The target is bacterial Sialidase B.

Target sequence: MNRIVHQLDPGSENPRNSEGSFVTLADKTILFAYSRFTTSGGDFGSADIAAIYSHDAGETWSSDPQIIVRNAGGINVMSVSLVRLQDGRIALFYLVKNSGNDCRPCMRTSTDEGRSWSTPISVIPTPGYFVVNNDRVVQLKSGRLVIPAAFHRQKTVLDTSWKAVDSRSIMLAFLSDDAGATWRESRSWWALPVPSNSGLQEPGCVELTNGHLYGYCRTDTGYQWTTVSRDGGDTWSPPEPTRFISPNSPLSVKRLPPLEPGVNGHLLAVWNDKSPRFGSRVPPSSPSARTPLVSAISEDEGRTWRHHRLLENDPDSGYCYTALHMLPDACLLAYCAGSKATGSILNTLRIRRVDYRWLYGT

Starting minibinder: MKLTKDLRYVLDSADFNEILRGQAEEIVEELLEKNGGKLSDEQIERIFYLAEEFVANPFGDYDDMYRYVERRLR

Structure prediction before any mutation:
């Protein structure tokens, strides 16, 4: 089974819904938190963090969003990650965007299953324009929290507006070994080693069964790029292109539940696959770069990918910023799914529920 | 002057990072105001191309990009 289960459409006072993350609560309610824009739908419009809930394993969702963080940034708050911490708290991460030299994530926690949230802690104590994409924060088996991030330089000291930010980002990570109480920058970081107008953007990572981290980055080179950490995100290998043929849009990778007890789950990837794999099912003259949306599975810890499935293929729509959440019997996907009809590829947030058998093609 | 629904869709569909897309959006808005709210589809495509062409300049700011684009749009 593969079904659209919910959609958050734009409106006149809410021109964009995007970039969210899921967490399952102790009572099995599913909380989805996302960026709810209020003045304009561009990345520099005002926004809050809103939440909706499902009480039936993601089949139906609450109709009225609850605002859980009002905009406290000079520009906005956006790009949500939710993490159930090993100590039982829920962590909420989001960017606070103030200016071209101050865009930094913060962390809040809940001890009451999302009913209330602590005051925010800055993950990065110094000014800078850092992007942490939605659904990117991970806690390793060791307990370490890892935040993959993209750092943007300023092109001048005279203009601190977002318009002075260098579009070519640098990949690094922020680490906490005390459950988010203190944070430090990784010891290594990478610029993209080939010509680019994007750099290494919107990085993510997943912990492999051998304890290494498989890192991945969006680029404008026609490919997703990869890097590996062997020390919990503190140092990273020289970046290399992957075989993910892609426009300049983010990849999402998460571990699936195991098919049987005692074996490791496989990896699921979701991205805009611009290879010829789906040929005639994707019009060649699509005006949107962010179609189709495709899933694939790695049975070998990211070395090879199989079971490619077509999730979305409308040529006038764009699909991006996929959050992935594993339930016992299905995967939830939340992604931008706006279109020419809605006035932007970025303004409509779609939730899909997909059985694991469908992902494998069975 | 604010972007129309059609122009918003074009800007958001461009294969750019979010910074460059935002810069191109601002240039479109400023040129719409200067040109009485009218830009052709061809002019919008050229704005994207010219902004991308400018991006590799490590010493140019947004005002330099705007001037670069404006001089070459016609």
């Amino acid at each position: 089974m593969n079904r659209i289960v919910h959609q958050l459409d734009p409106g006149s006072e809410n021109p964009r819904n995007s970039e969210g993350s899921f967490v399952t609560l102790a009572d099995k309610t599913i909380l989805f938190a996302y960026s709810r824009f209020t003045t304009s739908g561009g990345d520099f419009g005002s926004a809050d963090i809103a939440a909706i809930y499902s009480h039936d394993a993601g089949e139906t969702w609450s109709s009225d969003p609850q605002i859980i963080v009002r905009n406290a940034g000079g520009i906005n708050v956006m790009s949500v990650s939710l993490v159930r911490l090993q100590d039982g708290r829920i962590a909420l991460f989001y960017l606070v965007k103030n200016s071209g030299n101050d865009c930094r994530p913060c962390m809040r926690t809940s001890t009451d299953e999302g009913r209330s949230w602590s005051t925010p802690i800055s993950v990065i104590p110094t000014p800078g324009y850092f992007v942490v994409n939605n659904d990117r924060v991970v806690q390793l088996k060791s307990g370490r929290l890892v935040i993959p991030a993209a750092f943007h330089r300023q092109k001048t000291v005279l203009d601190t507006s977002w318009k002075a930010v260098d579009s070519r980002s640098i990949m690094l990570a922020f680490l906490s070994d005390d459950a988010g109480a203190t944070w430090r920058e990784s010891r290594s970081w990478w610029a993209l080693p080939v010509p680019s107008n994007s750099g290494l953007q919107e990085p993510g990572c997943v912990e492999l069964t051998n304890g290494h981290l498989y890192g991945y980055c969006r680029t404008d080179t026609g490919y997703q790029w990869t890097t590996v950490s062997r020390d919990g995100g503190d140092t990273w290998s020289p970046p290399e292109p992957t075989r993910f043929i892609s426009p300049n849009s983010p990849l999402s990778v998460k571990r699936l539940p195991p098919l049987e007890p005692g074996v490791n789950g496989h990896l699921l990837a979701v991205w805009n696959d611009k290879s010829p794999r789906f040929g005639s099912r994707v019009p060649p003259s699509s005006p949107s770069a962010r179609t189709p949306l495709v899933s694939a599975i790695s049975e070998d810890e990211g070395r090879t990918w199989r079971h490619h499935r077509l999730l979305e293929n409308d040529p006038d729509s764009g699909y991006c910023y996929t959050a992935l959440h594993m339930l016992p019997d299905a995967c939830l996907l939340a992604y931008c799914a706006g279109s020419k009809a809605t006035g932007s590829i970025l303004n409509t947030l779609r939730i899909r529920r997909v059985d694991y058998r469908w992902l494998y093609g069975t | 002057m604010k972007l129309t629904k059609d122009l918003r869709y074009v800007l958001d569909s461009a294969d750019f990072n979010e910074i460059l897309r935002g810069q191109a959006e601002e240039i479109v808005e400023e040129l719409l105001e200067k040109n009485g709210g009218k830009l052709s589809d061809e002019q919008i495509e050229r704005i994207f191309y010219l902004a991308e062409e400018f991006v590799a300049n490590p010493f140019g700011d947004y005002d330099d990009m705007y001037r670069y684009v404006e001089r070459r749009l016609r």

All structures and binding effects described here come from computation, and none has been measured in an experiment.

For the first mutant, Y9→D, the computed result is weaker binding to the target. Y9, in the binder's first helix, lies against target residues D316, S339, K340 and G343 through I345, and hydrogen bonds to the backbones of D316 and G343. With aspartate there, the binder cannot be placed reliably, probably because a short, charged side chain cannot cover the surface that the ring does. The starting design remains the baseline.

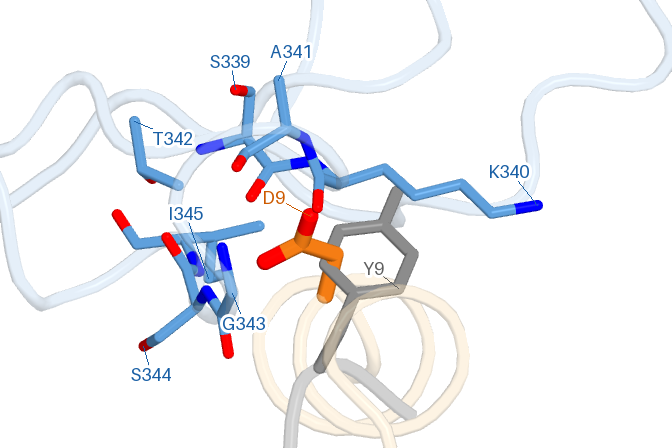
Y9→D laid onto the earlier pose beside target S339 through I345, with the old side chain gray, the new one orange and target residues blue. In every panel, a dashed line is a polar contact in that particular model; only those that persist from model to model count as bonds in the text.

Consider E26→D with Y49→E. Relative to the baseline, predicted affinity rises. In helix 2, the shorter D26 keeps the salt bridge and packing with target K163 and adds packing against W162. Position 49, in helix 3, has no lasting target contact before or after. Elsewhere, binder D15 leaves target P247, and binder N17 loses its hydrogen bond to target N197. Neither swap can be credited alone, and both enter the baseline.

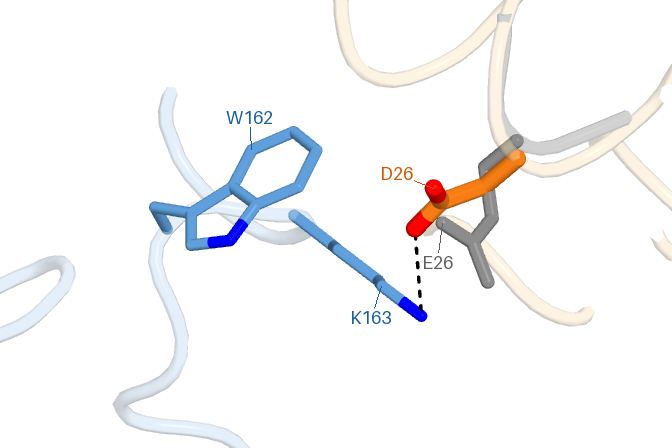
E26→D beside target W162 and K163.

Model output for R8→F with E18→R shows severely impaired binding. Binder R8 only grazes target G42, G343 and S344, while E18, early in helix 2, rests against target D43. The mutant has no dependable bound arrangement. An arginine near an aspartate might look attractive, but its length may not suit this site, or the phenylalanine may be responsible.

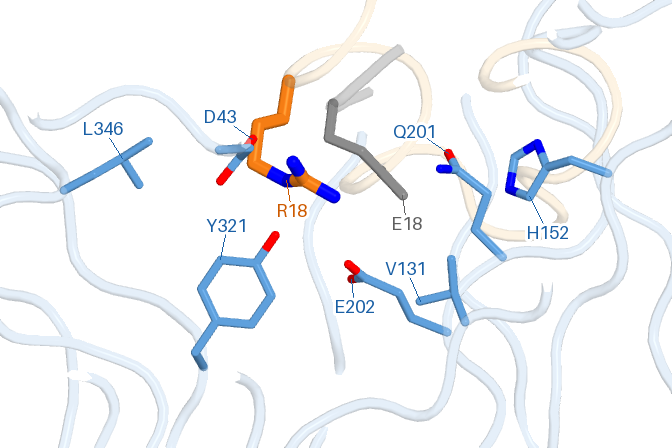
E18→R laid onto the earlier pose, among target residues including D43, H152, Q201 and E202.

The predicted effect of R8→Y with S13→E is strongly detrimental. Both helix 1 positions sit at the fringe of the interface, R8 near target G42, G343 and S344, and S13 near target P287 through A289 and I345. The mutant's placement is uncertain, and such faint original contacts do not explain so large a loss.

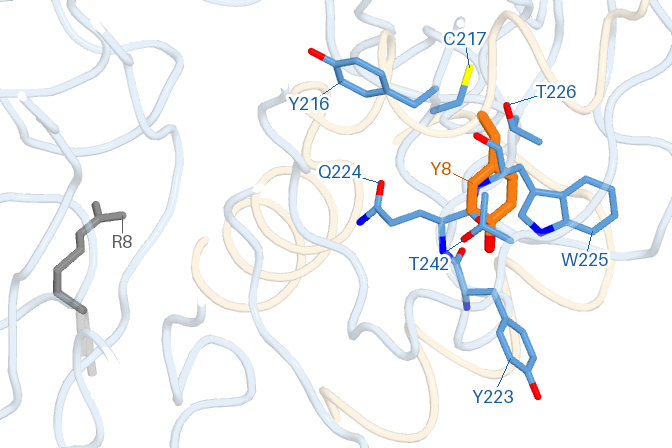
R8→Y laid onto the earlier pose, with target residues including Y216, Y223 and W225.

The binder with D15→N should, by prediction, bind far more avidly than the baseline. In the loop after helix 1, D15 hydrogen bonds to the backbone of target N248 and packs against N248 and A289, whereas N15 leans on target S288. Nearby, binder N17 gains a hydrogen bond to target Q201, and binder I19 gains packing against target H152 and W162. In exchange, binder Y9 loses packing on target G343, and binder Q23 and D26 lose contacts with target K163. Removing a charge while keeping the shape may let the loop and its neighbors settle more snugly. N15 joins the baseline.

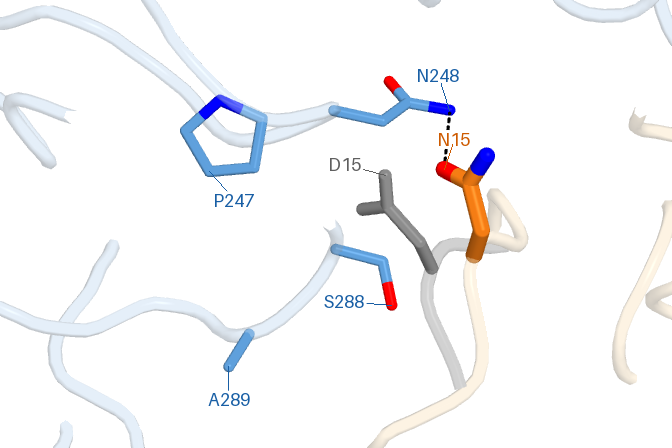
D15→N beside target P247, N248, S288 and A289.

Computed for I19→N with Q23→M: much weaker binding. In helix 2, I19 nestles among target Y129, H152, W162, V165 and S167, and Q23 hydrogen bonds to the target backbone at W162 and V165. No trustworthy pose emerges for the mutant. The swaps put a polar group in a largely nonpolar pocket and remove an amide suited to bonding with backbone, either of which could be costly.

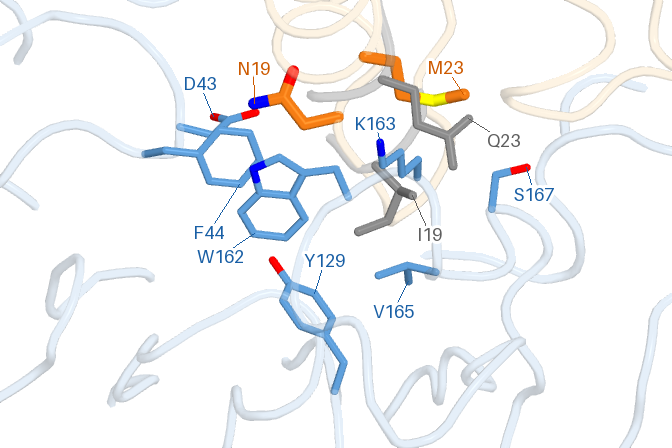
I19→N and Q23→M laid onto the earlier pose, near target Y129, W162, K163, V165 and S167.

Consider S13→M with G22→V. Predicted affinity falls far below the baseline, and the binding geometry becomes uncertain. Binder S13 just brushes target S288 and I345, and G22, in helix 2, lies at the edge of target F44 and W162. A branched valine may not fit where glycine faces those rings, although its effect cannot be separated from the methionine's.

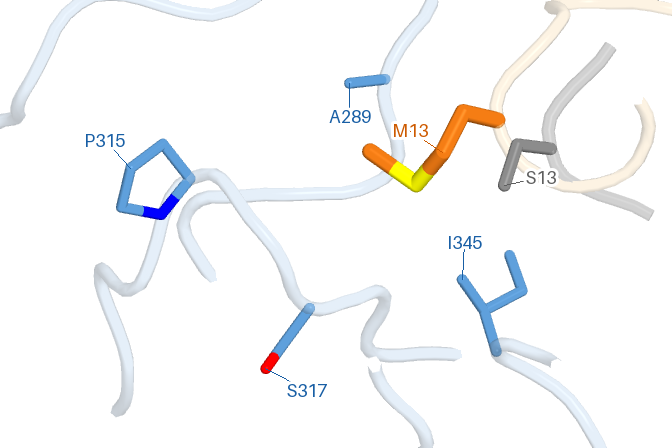
S13→M with target A289, P315, S317 and I345.

For R8→L with Y9→A, the model reports greatly impaired binding. Binder R8 has only glancing contacts to lose, but alanine removes the ring that Y9 lays across target S339, K340, S344 and I345. The mutant finds no convincing position on the target. Loss of the ring is a plausible cause, given Y9→D, though the leucine may contribute.

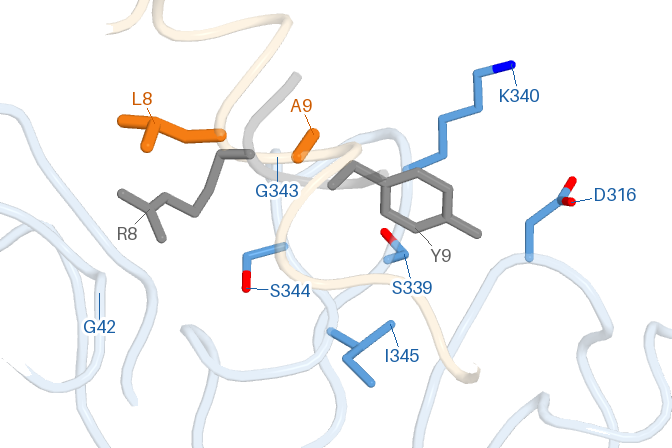
Y9→A and R8→L laid onto the earlier pose, near target G42, D316, K340 and I345.

The modelled effect of Y9→N with I19→L is also very detrimental. These swaps alter both the tyrosine beside target K340 and I345 and the isoleucine beside target Y129 and W162, leaving no reliable complex to inspect. Asparagine can hydrogen bond but lacks a broad aromatic face. Leucine stays hydrophobic but branches differently, and this pair cannot tell us whether it would be tolerated alone.

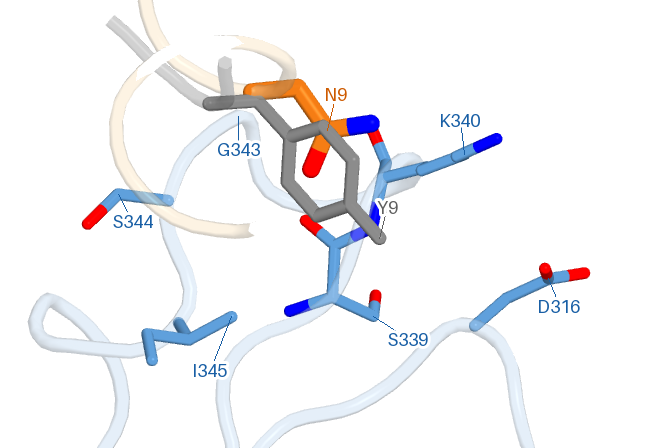
Y9→N beside target D316, S339, K340 and G343 through I345.

The binder with D12→M and Y62→A is expected to bind much less avidly than the baseline. D12, in helix 1, hydrogen bonds to target S344 and touches L346, while Y62, in helix 4, rests on target K163. The mutant's contacts cannot be assigned with confidence. Methionine is a poor substitute for a carboxylate acceptor and alanine has little reach, so support may be lost at both sites.

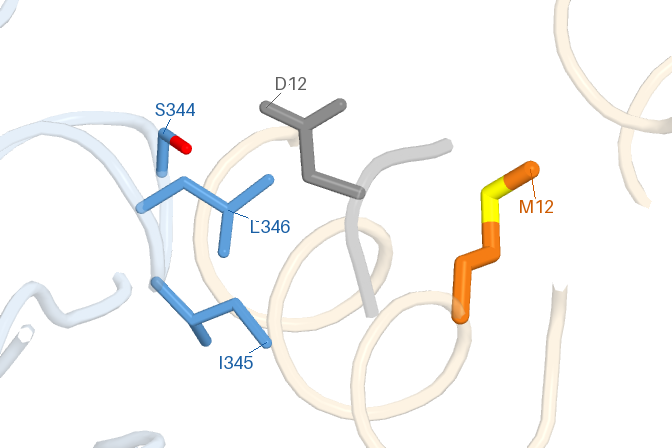
D12→M laid onto the earlier pose beside target S344, I345 and L346.

For E30→R with G60→I, the calculation gives much weaker binding. E30, in helix 2, forms a salt bridge with target K163, whereas R30 holds no steady contact. In the loop before helix 4, position 60 trades a faint touch on target N197 for one on T156. Binder I19 also loses target H152 and W162, and binder L20 loses target S167, although binder Q23 and D26 regain contacts with target K163. Charge reversal near the lysine and reduced loop flexibility are both possible causes.

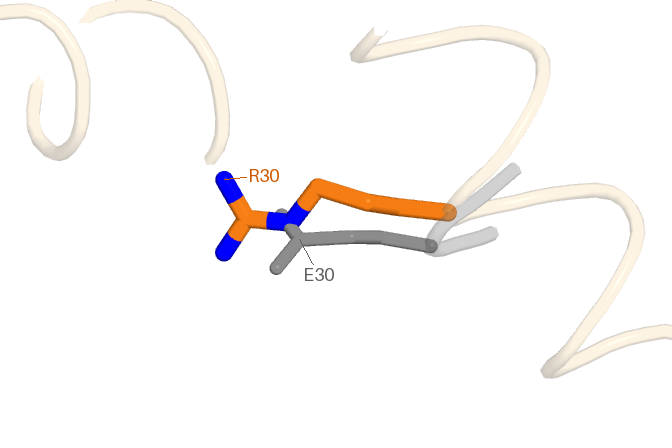
E30→R with the old binder laid onto the new pose, and no target residue close enough to draw.

Consider F16→N, in the loop after helix 1. Predicted affinity drops sharply. F16 hydrogen bonds through its backbone to target R218, while N16 merely skims target R218, N248 and R290. Packing is also lost between binder D12, E18 and I19 and target L346, Y129 and W162, respectively, despite gains around target K163. Asparagine has the same backbone atoms, so the phenyl ring probably matters indirectly, by holding the loop in shape.

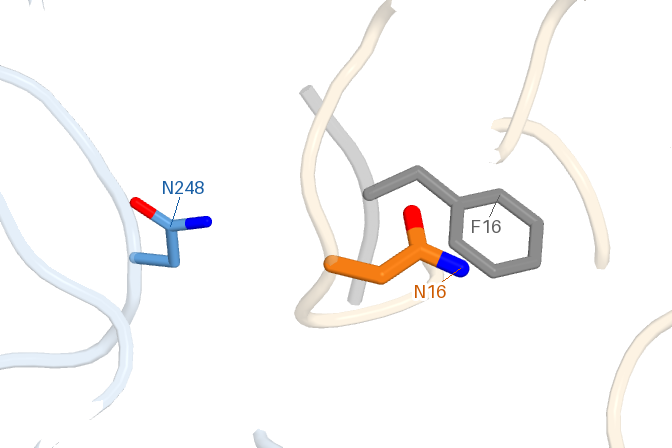
F16→N beside target N248.

Model output for S13→R shows essentially unaltered binding. Where the serine scarcely reaches target S288 and I345, arginine packs against I345 and hydrogen bonds to the backbone of target P315. Binder L20 also gains contact with target N197. Added contacts need not bring a net benefit, perhaps because immobilizing a long, flexible side chain has a cost. The baseline keeps S13.

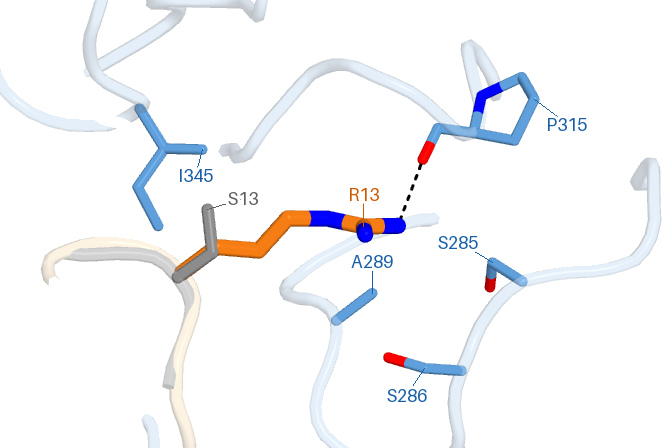
S13→R with target S285, S286, A289, P315 and I345.

The predicted effect of D26→E with P58→Y is favorable. In the current baseline, D26 is only loosely associated with target S161 through K163. The restored, longer glutamate hydrogen bonds to the backbones of W162 and K163 and packs against W162. In the loop after helix 3, Y58 makes a backbone hydrogen bond to target N197, which proline hardly touches. Binder G60 now bonds to N197 too, and binder F59 packs against target P195. Replacing proline may free the loop to fit this stretch, but the two swaps are not tested separately. Both are carried forward.

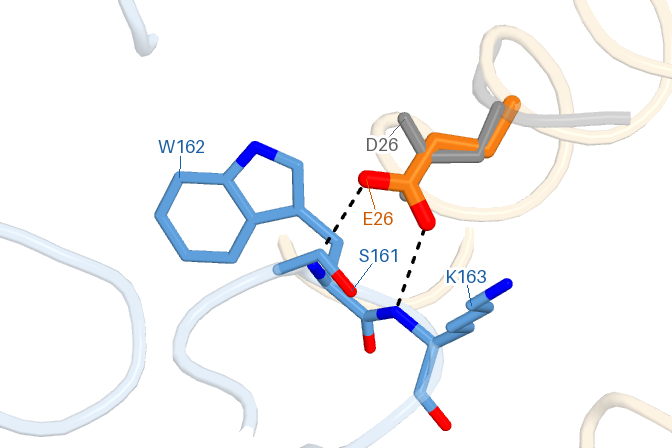
D26→E beside target S161, W162 and K163.

The binder with K5→A and Y9→K is expected to bind far less avidly than the baseline. K5, in helix 1, hydrogen bonds to the backbone of target A341 and lies along T342 and G343, whereas A5 only grazes G343. K9 keeps just a light touch on target K340 and G343 in place of tyrosine's packing and hydrogen bonds. Farther away, binder V55 and D61 lose packing on target N197 and K155. Helix 1 appears to lose much of its hold.

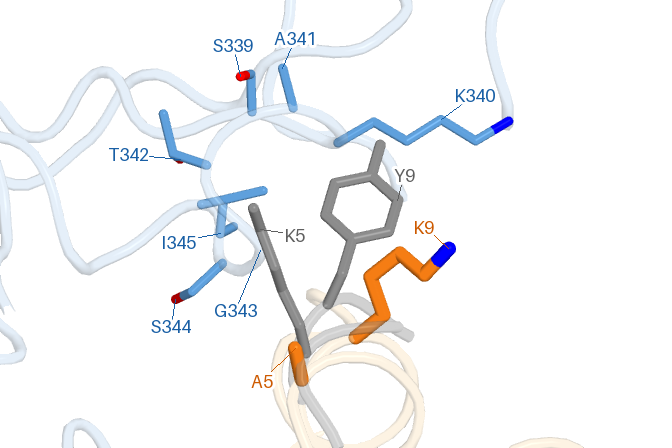
Y9→K and K5→A beside target S339 through I345.

Computed for I19→N with D61→N: weaker binding. Binder N19 hydrogen bonds to target H152 and still packs against H152 and S167, but gives up isoleucine's contacts with Y129, W162 and V165. In the loop before helix 4, N61 loses the salt bridge that D61 makes with target K155, and binder Q23 also stops packing on target K163. The new hydrogen bond apparently cannot repay the lost nonpolar contact and charge pairing.

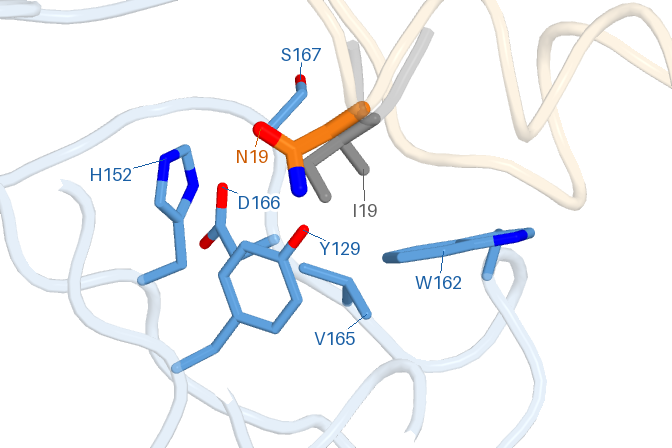
I19→N among target Y129, H152, W162 and V165 through S167.

The best design overall comes from the D26→E and P58→Y mutant, and it is predicted to bind far better than the start. Because position 26 returns to glutamate, its net swaps are D15→N, Y49→E and P58→Y.

Final sequence: MKLTKDLRYVLDSANFNEILRGQAEEIVEELLEKNGGKLSDEQIERIFELAEEFVANYFGDYDDMYRYVERRLR

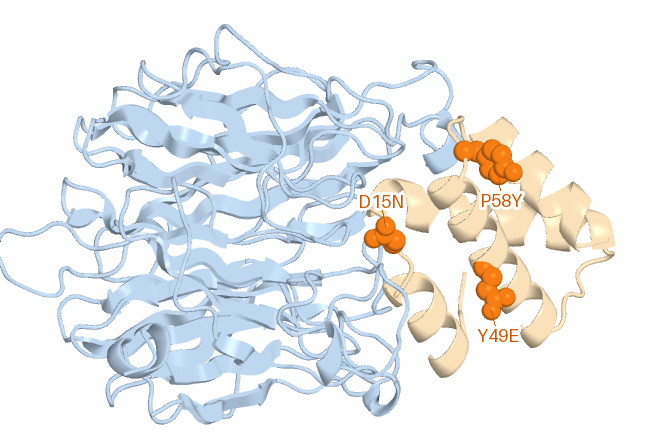
The whole final complex, with the target pale blue, the binder pale orange and side chains that differ from the start as orange spheres.

Against this target, the predictions favor a binder with a tyrosine at position 9, covering target D316 and the S339 to I345 stretch, and a hydrophobic isoleucine at position 19, among target Y129, H152, W162 and V165. Binder K5 and D12 flank the tyrosine with hydrogen bonds. In the connecting loop, single swaps support neutral asparagine over aspartate at 15 and phenylalanine over asparagine at 16.

With less certainty, since the evidence comes from paired swaps, the predictions also favor glutamates at 26 and 30 facing target W162 and K163, supported by binder Q23 and Y62. They likewise favor an aspartate at 61 for target K155, and a loop with Y58 and G60 whose backbone can reach target N197. They argue against replacing Y9 with small or charged residues, making position 19 polar, or removing the acids that meet the target's lysines. Light contact is no guarantee that a position is free to change, since every mutant that alters binder R8, G22 or G60, always alongside another swap, is predicted to bind much more weakly.